The site on this anti-sigma factor antagonist posed a mixed chemical problem: its largely helical surface set hydrophobic side chains among small serines and positively charged residues. A binder had to cover the greasy parts without leaving polar groups buried and unpaired.

Target sequence: MRGGRKSLIFLIFSEACAKLAQIFYKPRQPNMEITEEKSNDVSIIALNGRLNVTTTADLEKAFNKLFDENCTKILVDCRDLEYISSAGLRVLLAAAKQFKKISGEIALSGLSQNVKQVFEISGFTTIFPIYTTRDEAIKSF

Starting nanobody sequence: QVQLQESGGGLVQAGGSLRLSCAASGSVSSFNLIGWYRQAPGKQREFVAISIGDVIGYAGSVKGRFTISRDNAKNTVYLQMNSLEPEDTAVYYCNVERSGVFYWGQGTQVTVSA

Folding the sequences together gives this model.
């Protein structure tokens, strides 16, 4: 909704109810969701929300799973990533080192202006190949 | 709020060593990210070394030659630079992050002669 834009009513849809939801409101949704996808031999981790000290564990688990599966072409799609803290940057750096051990590589795509500024200030733009779109990143592998 | 002062630069012959220091006006243990960057004449500033929590990264051109560290008792961040090459000539900057805010030092010149 707010990061996703649409009204919460449309996001919480139940056919059985007219919506109790007008009220409406419910426990806070998780600050971050991770979607895993595959396109050819590229493993894609799509981030939605905020990557901070309270949400990095799920991303670490996703990287560890892909590492255990010997995936060597990793794309982190940040199109819906709203915020990243130093804790998030730590996870990305650790993953880059982890995958280098198996000659794997990590690329990023879709950085928002705010997140890109953090990457620029921290020097991460020289650590990771960064692409404007997911499709460009997939083609780069 | 946070002030950083680099020192330890200077002129050194190729193959030599220098240790850069970055003295912080606050507690070094409070920084989430600590980094060293450099800017050679006519080039853009580039990443050299970074420490975030327990993870350390280096630029490929300096890996194995440079070591980032910190001494919490002295509130100081270090960059040990060994086996220096003329291509390492640059102004070196330290950088720290706390609570989402990045702070930069004013830089120290390193010149490596052939």
């Amino acid at each position: 909704m707010r990061g996703g834009r649409k009204s919460l009513i449309f996001l919480i849809f139940s056919e059985a109810c007219a919506k109790l939801a007008q009220i409406f409101y419910k426990p806070r949704q998780p600050n971050m969701e991770i979607t895993e996808e595959k396109s050819n031999d590229v493993s894609i981790i799509a981030l939605n929300g905020r990557l901070n000290v309270t949400t990095t564990a799920d991303l670490e688990k996703a990287f560890n799973k892909l590492f255990d599966e010997n995936c060597t072409k990793i794309l982190v799609d940040c199109r819906d990533l709203e915020y990243i803290s130093s804790a998030g940057l730590r996870v990305l750096l650790a993953a880059a080192k982890q995958f280098k051990k198996i000659s794997g590589e990590i690329a990023l795509s879709g950085l928002s202006q705010n997140v890109k500024q953090v990457f620029e200030i921290s020097g991460f733009t020289t650590i990771f190949p960064i692409y404007t779109t997911r499709d460009e990143a997939i083609k780069s592998f | 709020q946070v002030q950083l002062q680099e020192s330890g630069g200077g002129l050194v012959q190729a193959g030599g060593s220098l240790r850069l220091s970055c003295a912080a006006s606050g507690s070094v243990s409070s920084f989430n990210l600590i980094g060293w960057y450099r800017q050679a004449p006519g080039k853009q500033r580039e990443f050299v070394a970074i420490s975030i929590g327990d993870v350390i990264g280096y630029a490929g051109s300096v890996k194995g030659r440079f070591t980032i560290s910190r001494d919490n008792a002295k509130n100081t961040v270090y960059l040990q630079m060994n086996s220096l090459e003329p291509e390492d000539t640059a102004v070196y900057y330290c950088n720290v992050e706390r609570s989402g805010v990045f702070y930069w030092g004013q830089g120290t010149q390193v010149t490596v002669s052939a």

All structures and binding outcomes here were computed predictions, not laboratory measurements. Numbering runs sequentially along each chain, not by an antibody scheme. Each variant was made from and compared with the reference, the best design up to that point.

## Variant 1: L33A

Binder Leu33, in CDR1, only grazed the target's Leu89 and Ser122. The L33A variant was predicted to lose much affinity. Alanine made no lasting target contact, suggesting that leucine had filled useful space or supported its neighbors.

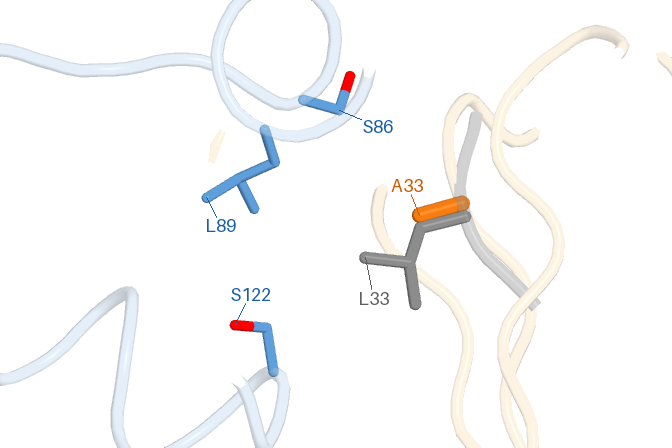
L33A near target Ser86, Leu89 and Ser122, with the old side chain gray, the new one orange and target residues blue. The close-ups each come from a single predicted structure, whose polar contacts are dashed; a bond that most other predictions lack is treated as absent in the text.

## Variant 2: V55I

Binder Val55, in CDR2, rested against target Arg90, Leu93 and Ala94. Given V55I, the model expected diminished binding. Isoleucine met the same residues while contacts shifted elsewhere, so its extra carbon may have nudged the binder out of place.

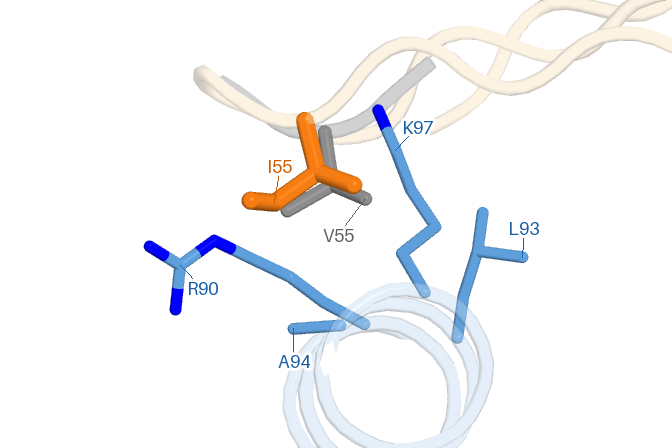
V55I beside target Arg90, Leu93, Ala94 and Lys97.

## Variant 3: L33W

L33W enlarged the binder leucine that brushed target Leu89 and Ser122. With it in place, the modelled target was engaged less well than by the reference. Tryptophan lay against both residues and target Phe124, but its rigid bulk perhaps cost more than those contacts returned.

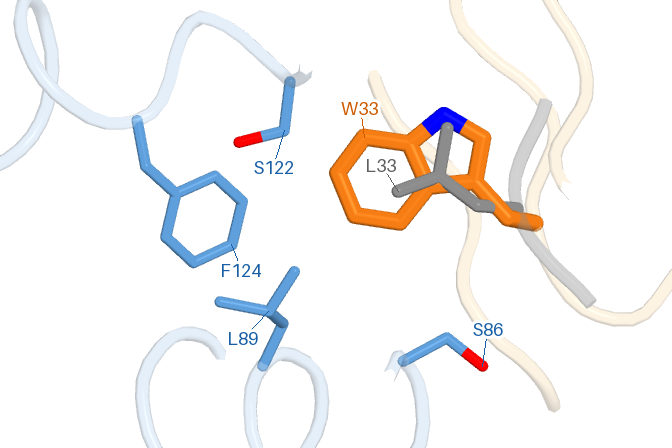
L33W with target Ser86, Leu89, Ser122 and Phe124.

## Variant 4: I50F

Binder Ile50, in CDR2, touched target Phe124. Introducing I50F severely impaired predicted binding. The complex could not be placed reliably; an aromatic ring may have been too large for the space.

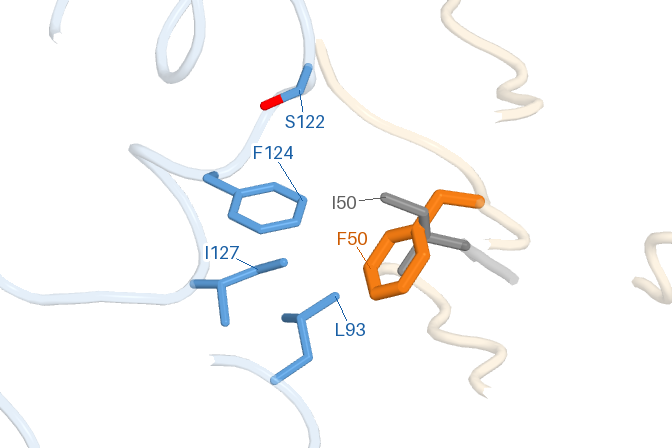
I50F among target Leu93, Ser122, Phe124 and Ile127.

## Variant 5: F102L

Binder Phe102, in CDR3, covered target Ile121 and Ser122. For F102L, the prediction was much looser binding. Leucine reached only Ile121, and binder Ile50 left target Phe124. Despite new hydrogen bonds elsewhere, the broad ring apparently seated the binder better.

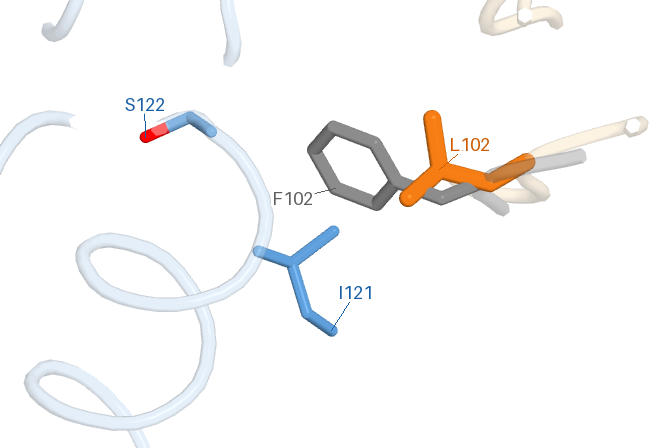
F102L beside target Ile121 and Ser122.

## Variant 6: I52T

Binder Ile52, in CDR2, nestled among target Ser86, Leu89, Arg90 and Phe124. The I52T variant was predicted to suffer a large loss of affinity. No dependable pose emerged. Threonine, though also branched, was probably too small and polar for this patch.

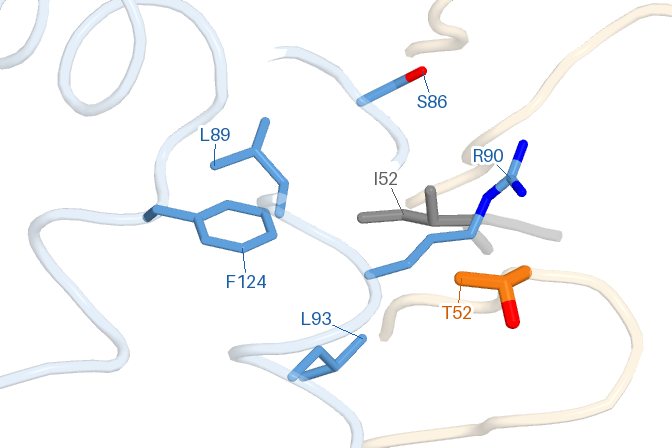
I52T among target Ser86, Leu89, Arg90 and Phe124.

## Variant 7: E97P

Binder Glu97, in CDR3, hydrogen-bonded to target Ser86. Given E97P, weaker binding was expected. Proline instead touched target Ile121 and Ser122, and neighboring contacts rearranged. Losing a polar side chain or constraining the backbone could have been responsible.

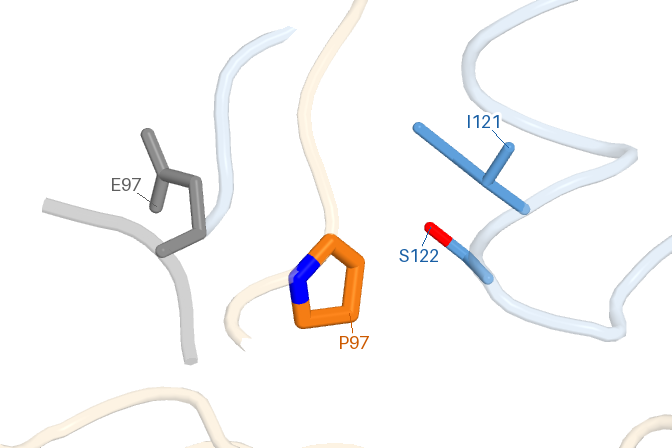
E97P near target Ile121 and Ser122, with the old binder laid onto the new pose.

## Variant 8: I52R

I52R put a charge where binder Ile52 met target Ser86, Leu89, Arg90 and Phe124. With this swap, computed engagement was far poorer than the reference's. The pose was uncertain, but a long cation plausibly suited neither the hydrophobic patch nor the nearby Arg90.

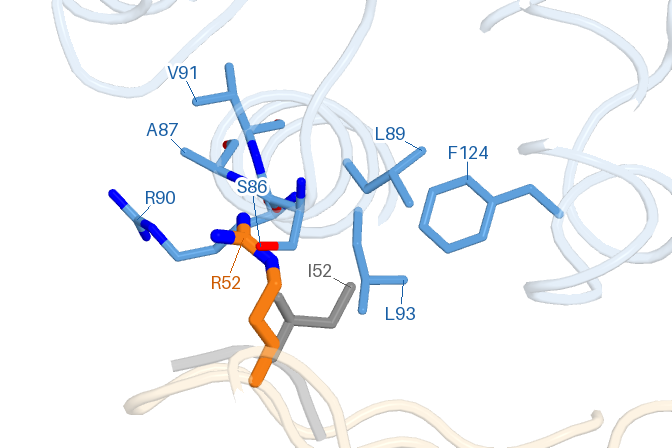
I52R laid onto the earlier design's pose, near target Leu89, Arg90 and Phe124.

## Variant 9: I52L

I52L changed only the branching of that same binder isoleucine, amid target Ser86, Leu89, Arg90 and Phe124. The swap greatly weakened predicted binding. Leucine gave up target Ser86 for Leu93 and kept the rest, which suggested that shape mattered here as well as hydrophobicity.

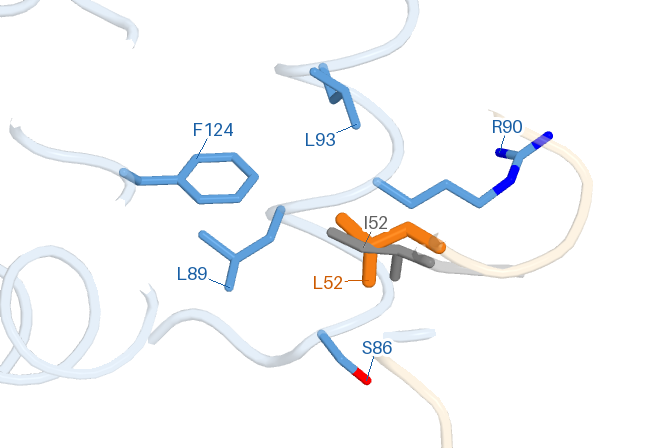
I52L among target Ser86, Leu89, Arg90, Leu93 and Phe124.

## Variant 10: E97R

E97R reversed the charge of binder Glu97, the partner of target Ser86. The prediction was tighter binding, and this variant became the reference. Arginine hydrogen-bonded to the backbone of target Ile84, while binder Tyr37 moved its hydrogen bond from the backbone of target Ser122 to that of Ile121. Arginine's reach and ability to donate to a carbonyl likely outweighed some lost packing elsewhere.

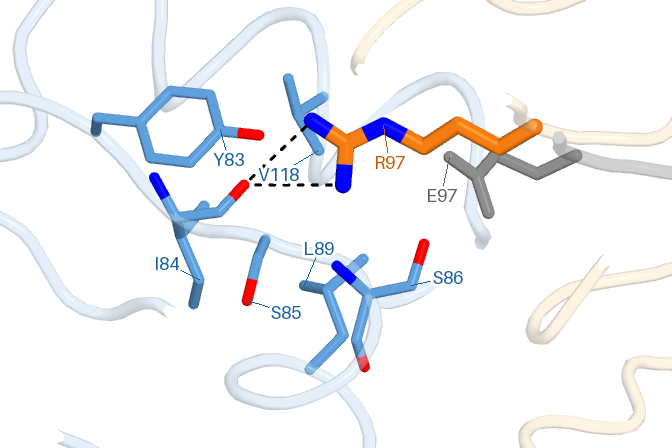
E97R with target Tyr83, Ile84, Ser85 and Ser86.

## Variant 11: L33I

With E97R carried forward, binder Leu33 leaned on target Ser86. The L33I variant's predicted affinity fell sharply. Isoleucine kept that contact, but binder Phe102 and Trp104 parted from target Val118 and Ile121, respectively. Branching closer to the backbone may have disturbed the surrounding fit.

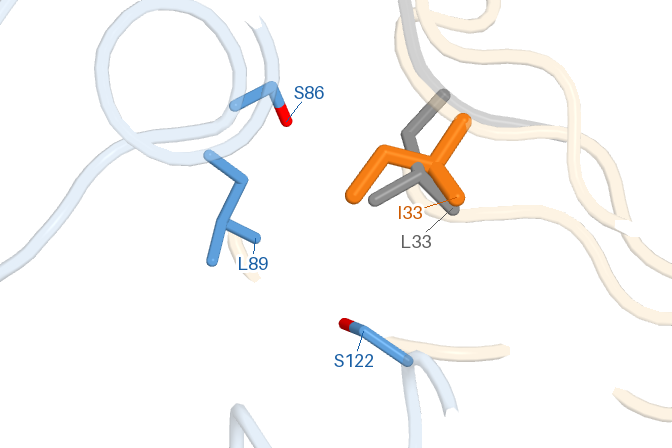
L33I near target Ser86, Leu89 and Ser122.

## Variant 12: L33Q

L33Q placed an amide where binder Leu33 touched target Ser86. Given this swap, the model expected improved binding, and it joined E97R in the reference. Glutamine retained the packing and hydrogen-bonded to target Ser86 and Ser122, probably satisfying polar groups that leucine could only cover. Binder Phe47 and Val55 also gained contacts with target Ser122 and Lys97, respectively.

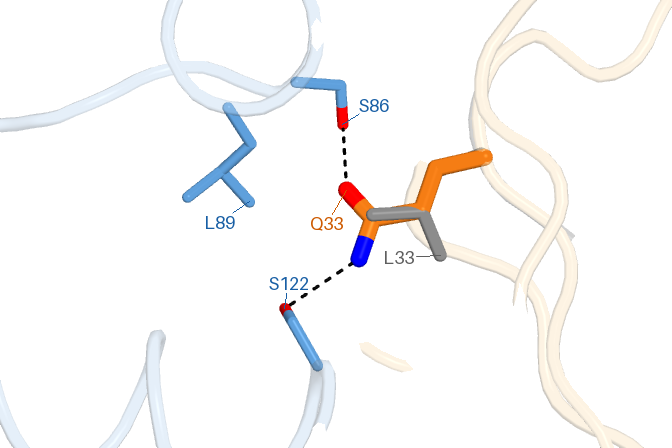
L33Q near target Ser86, Leu89 and Ser122.

## Variant 13: R97E

R97E restored glutamate where binder Arg97 bonded to the target's Ile84 backbone and lay along Ser85. With it in place, the modelled target was held far less well. Glutamate bonded to target Ser86 again, but the packing of binder Gln33 on that serine disappeared, as did the recently gained contacts. Glutamate and glutamine may have competed for one partner.

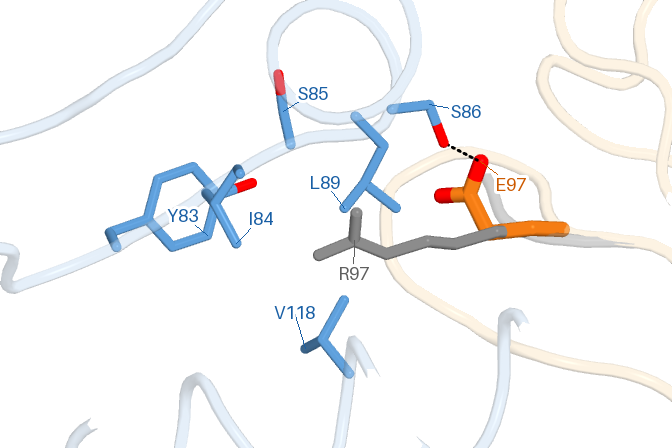
R97E with target Tyr83, Ile84, Ser85 and Ser86.

## Variant 14: I52Y

Binder Ile52 still sat against target Ser86, Leu89, Arg90 and Phe124. Introducing I52Y badly impaired computed binding. No trustworthy arrangement was found, and the likeliest reading was that tyrosine overfilled a space suited to isoleucine.

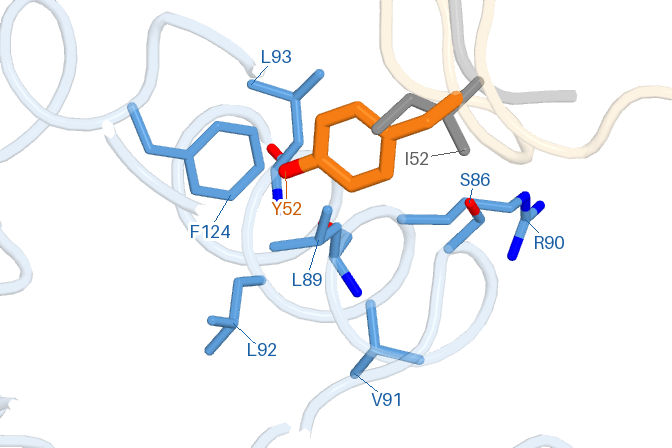
I52Y laid onto the earlier design's pose, near target Leu89, Arg90, Leu93 and Phe124.

## Variant 15: N32T

Binder Asn32, in CDR1, skimmed target Ser86 and Ala87. For N32T, predicted binding was about level with the reference, which was retained. Threonine hydrogen-bonded to Ser86 and binder Tyr37 to the target's Ser122 backbone, but binder Trp104 lost target Ile121. These changes may have cancelled out.

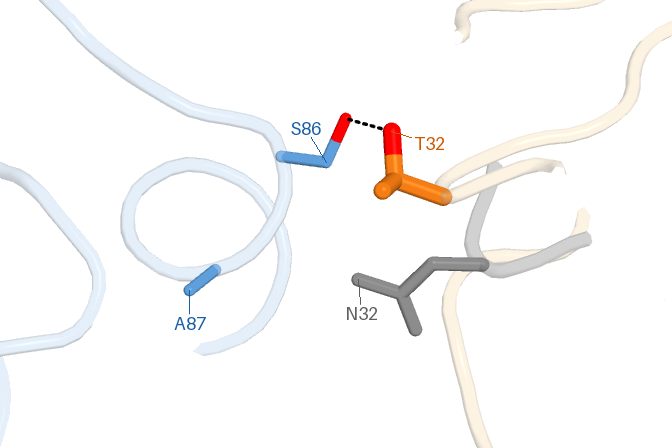
N32T beside target Ser86 and Ala87.

## Variant 16: Q33R

Binder Gln33 bridged target Ser86 and Ser122. The Q33R variant was predicted to have far lower affinity. Its placement was too doubtful to assign contacts; arginine was perhaps too long, or too costly to bury, between the serines.

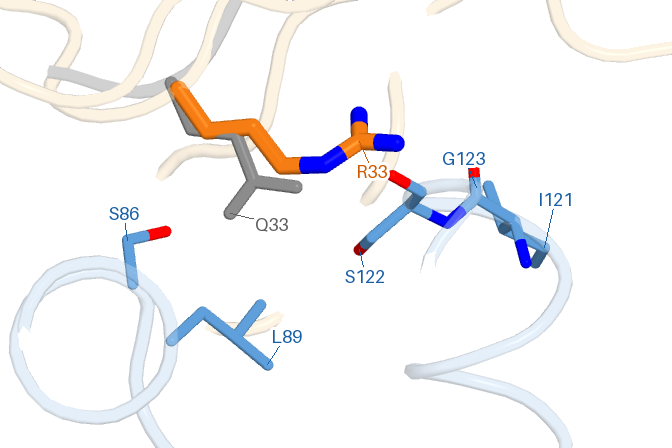
Q33R laid onto the earlier design's pose, near target Ser86, Leu89 and Ser122.

## The resulting design

The best design carried L33Q and E97R and was predicted to bind better than the starting nanobody, with a confidently modelled interface.

Final sequence: QVQLQESGGGLVQAGGSLRLSCAASGSVSSFNQIGWYRQAPGKQREFVAISIGDVIGYAGSVKGRFTISRDNAKNTVYLQMNSLEPEDTAVYYCNVRRSGVFYWGQGTQVTVSA

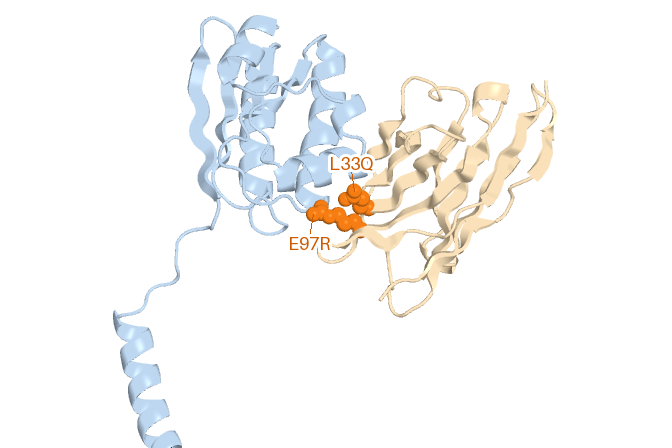
The whole final complex, with the target pale blue, the binder pale orange and the L33Q and E97R side chains as orange spheres.

## What this target wanted

The predictions favored well-fitted hydrogen-bonding groups around the target's serines: glutamine at binder position 33 to bridge Ser86 and Ser122, and arginine at binder position 97 to reach the target's Ile84 backbone.

Along the helical surface they favored compact, branched hydrophobic residues in CDR2. Binder Ile52, against target Leu89, Arg90 and Phe124, tolerated none of the replacements tried, and binder Ile50 and Val55 each did better than a larger substitute. Binder Phe102, over target Val118 and Ile121, was preferred to leucine.

The binder's framework aromatics Tyr37, Phe47 and Trp104 covered the target around Ile121 to Ile127. Binder Asp54 formed a salt bridge with target Arg90, and the backbone of binder Ile56 hydrogen-bonded to target Lys97. None of these was varied, nor was binder Lys63, which sat near the like charge of target Lys100.

The predictions argued against enlarging or reshaping the hydrophobic residues tested in CDR2, against glutamate or proline at binder position 97, and against alanine, isoleucine, tryptophan or arginine at binder position 33. Neither a chemically conservative swap nor an added contact was enough to promise better predicted binding.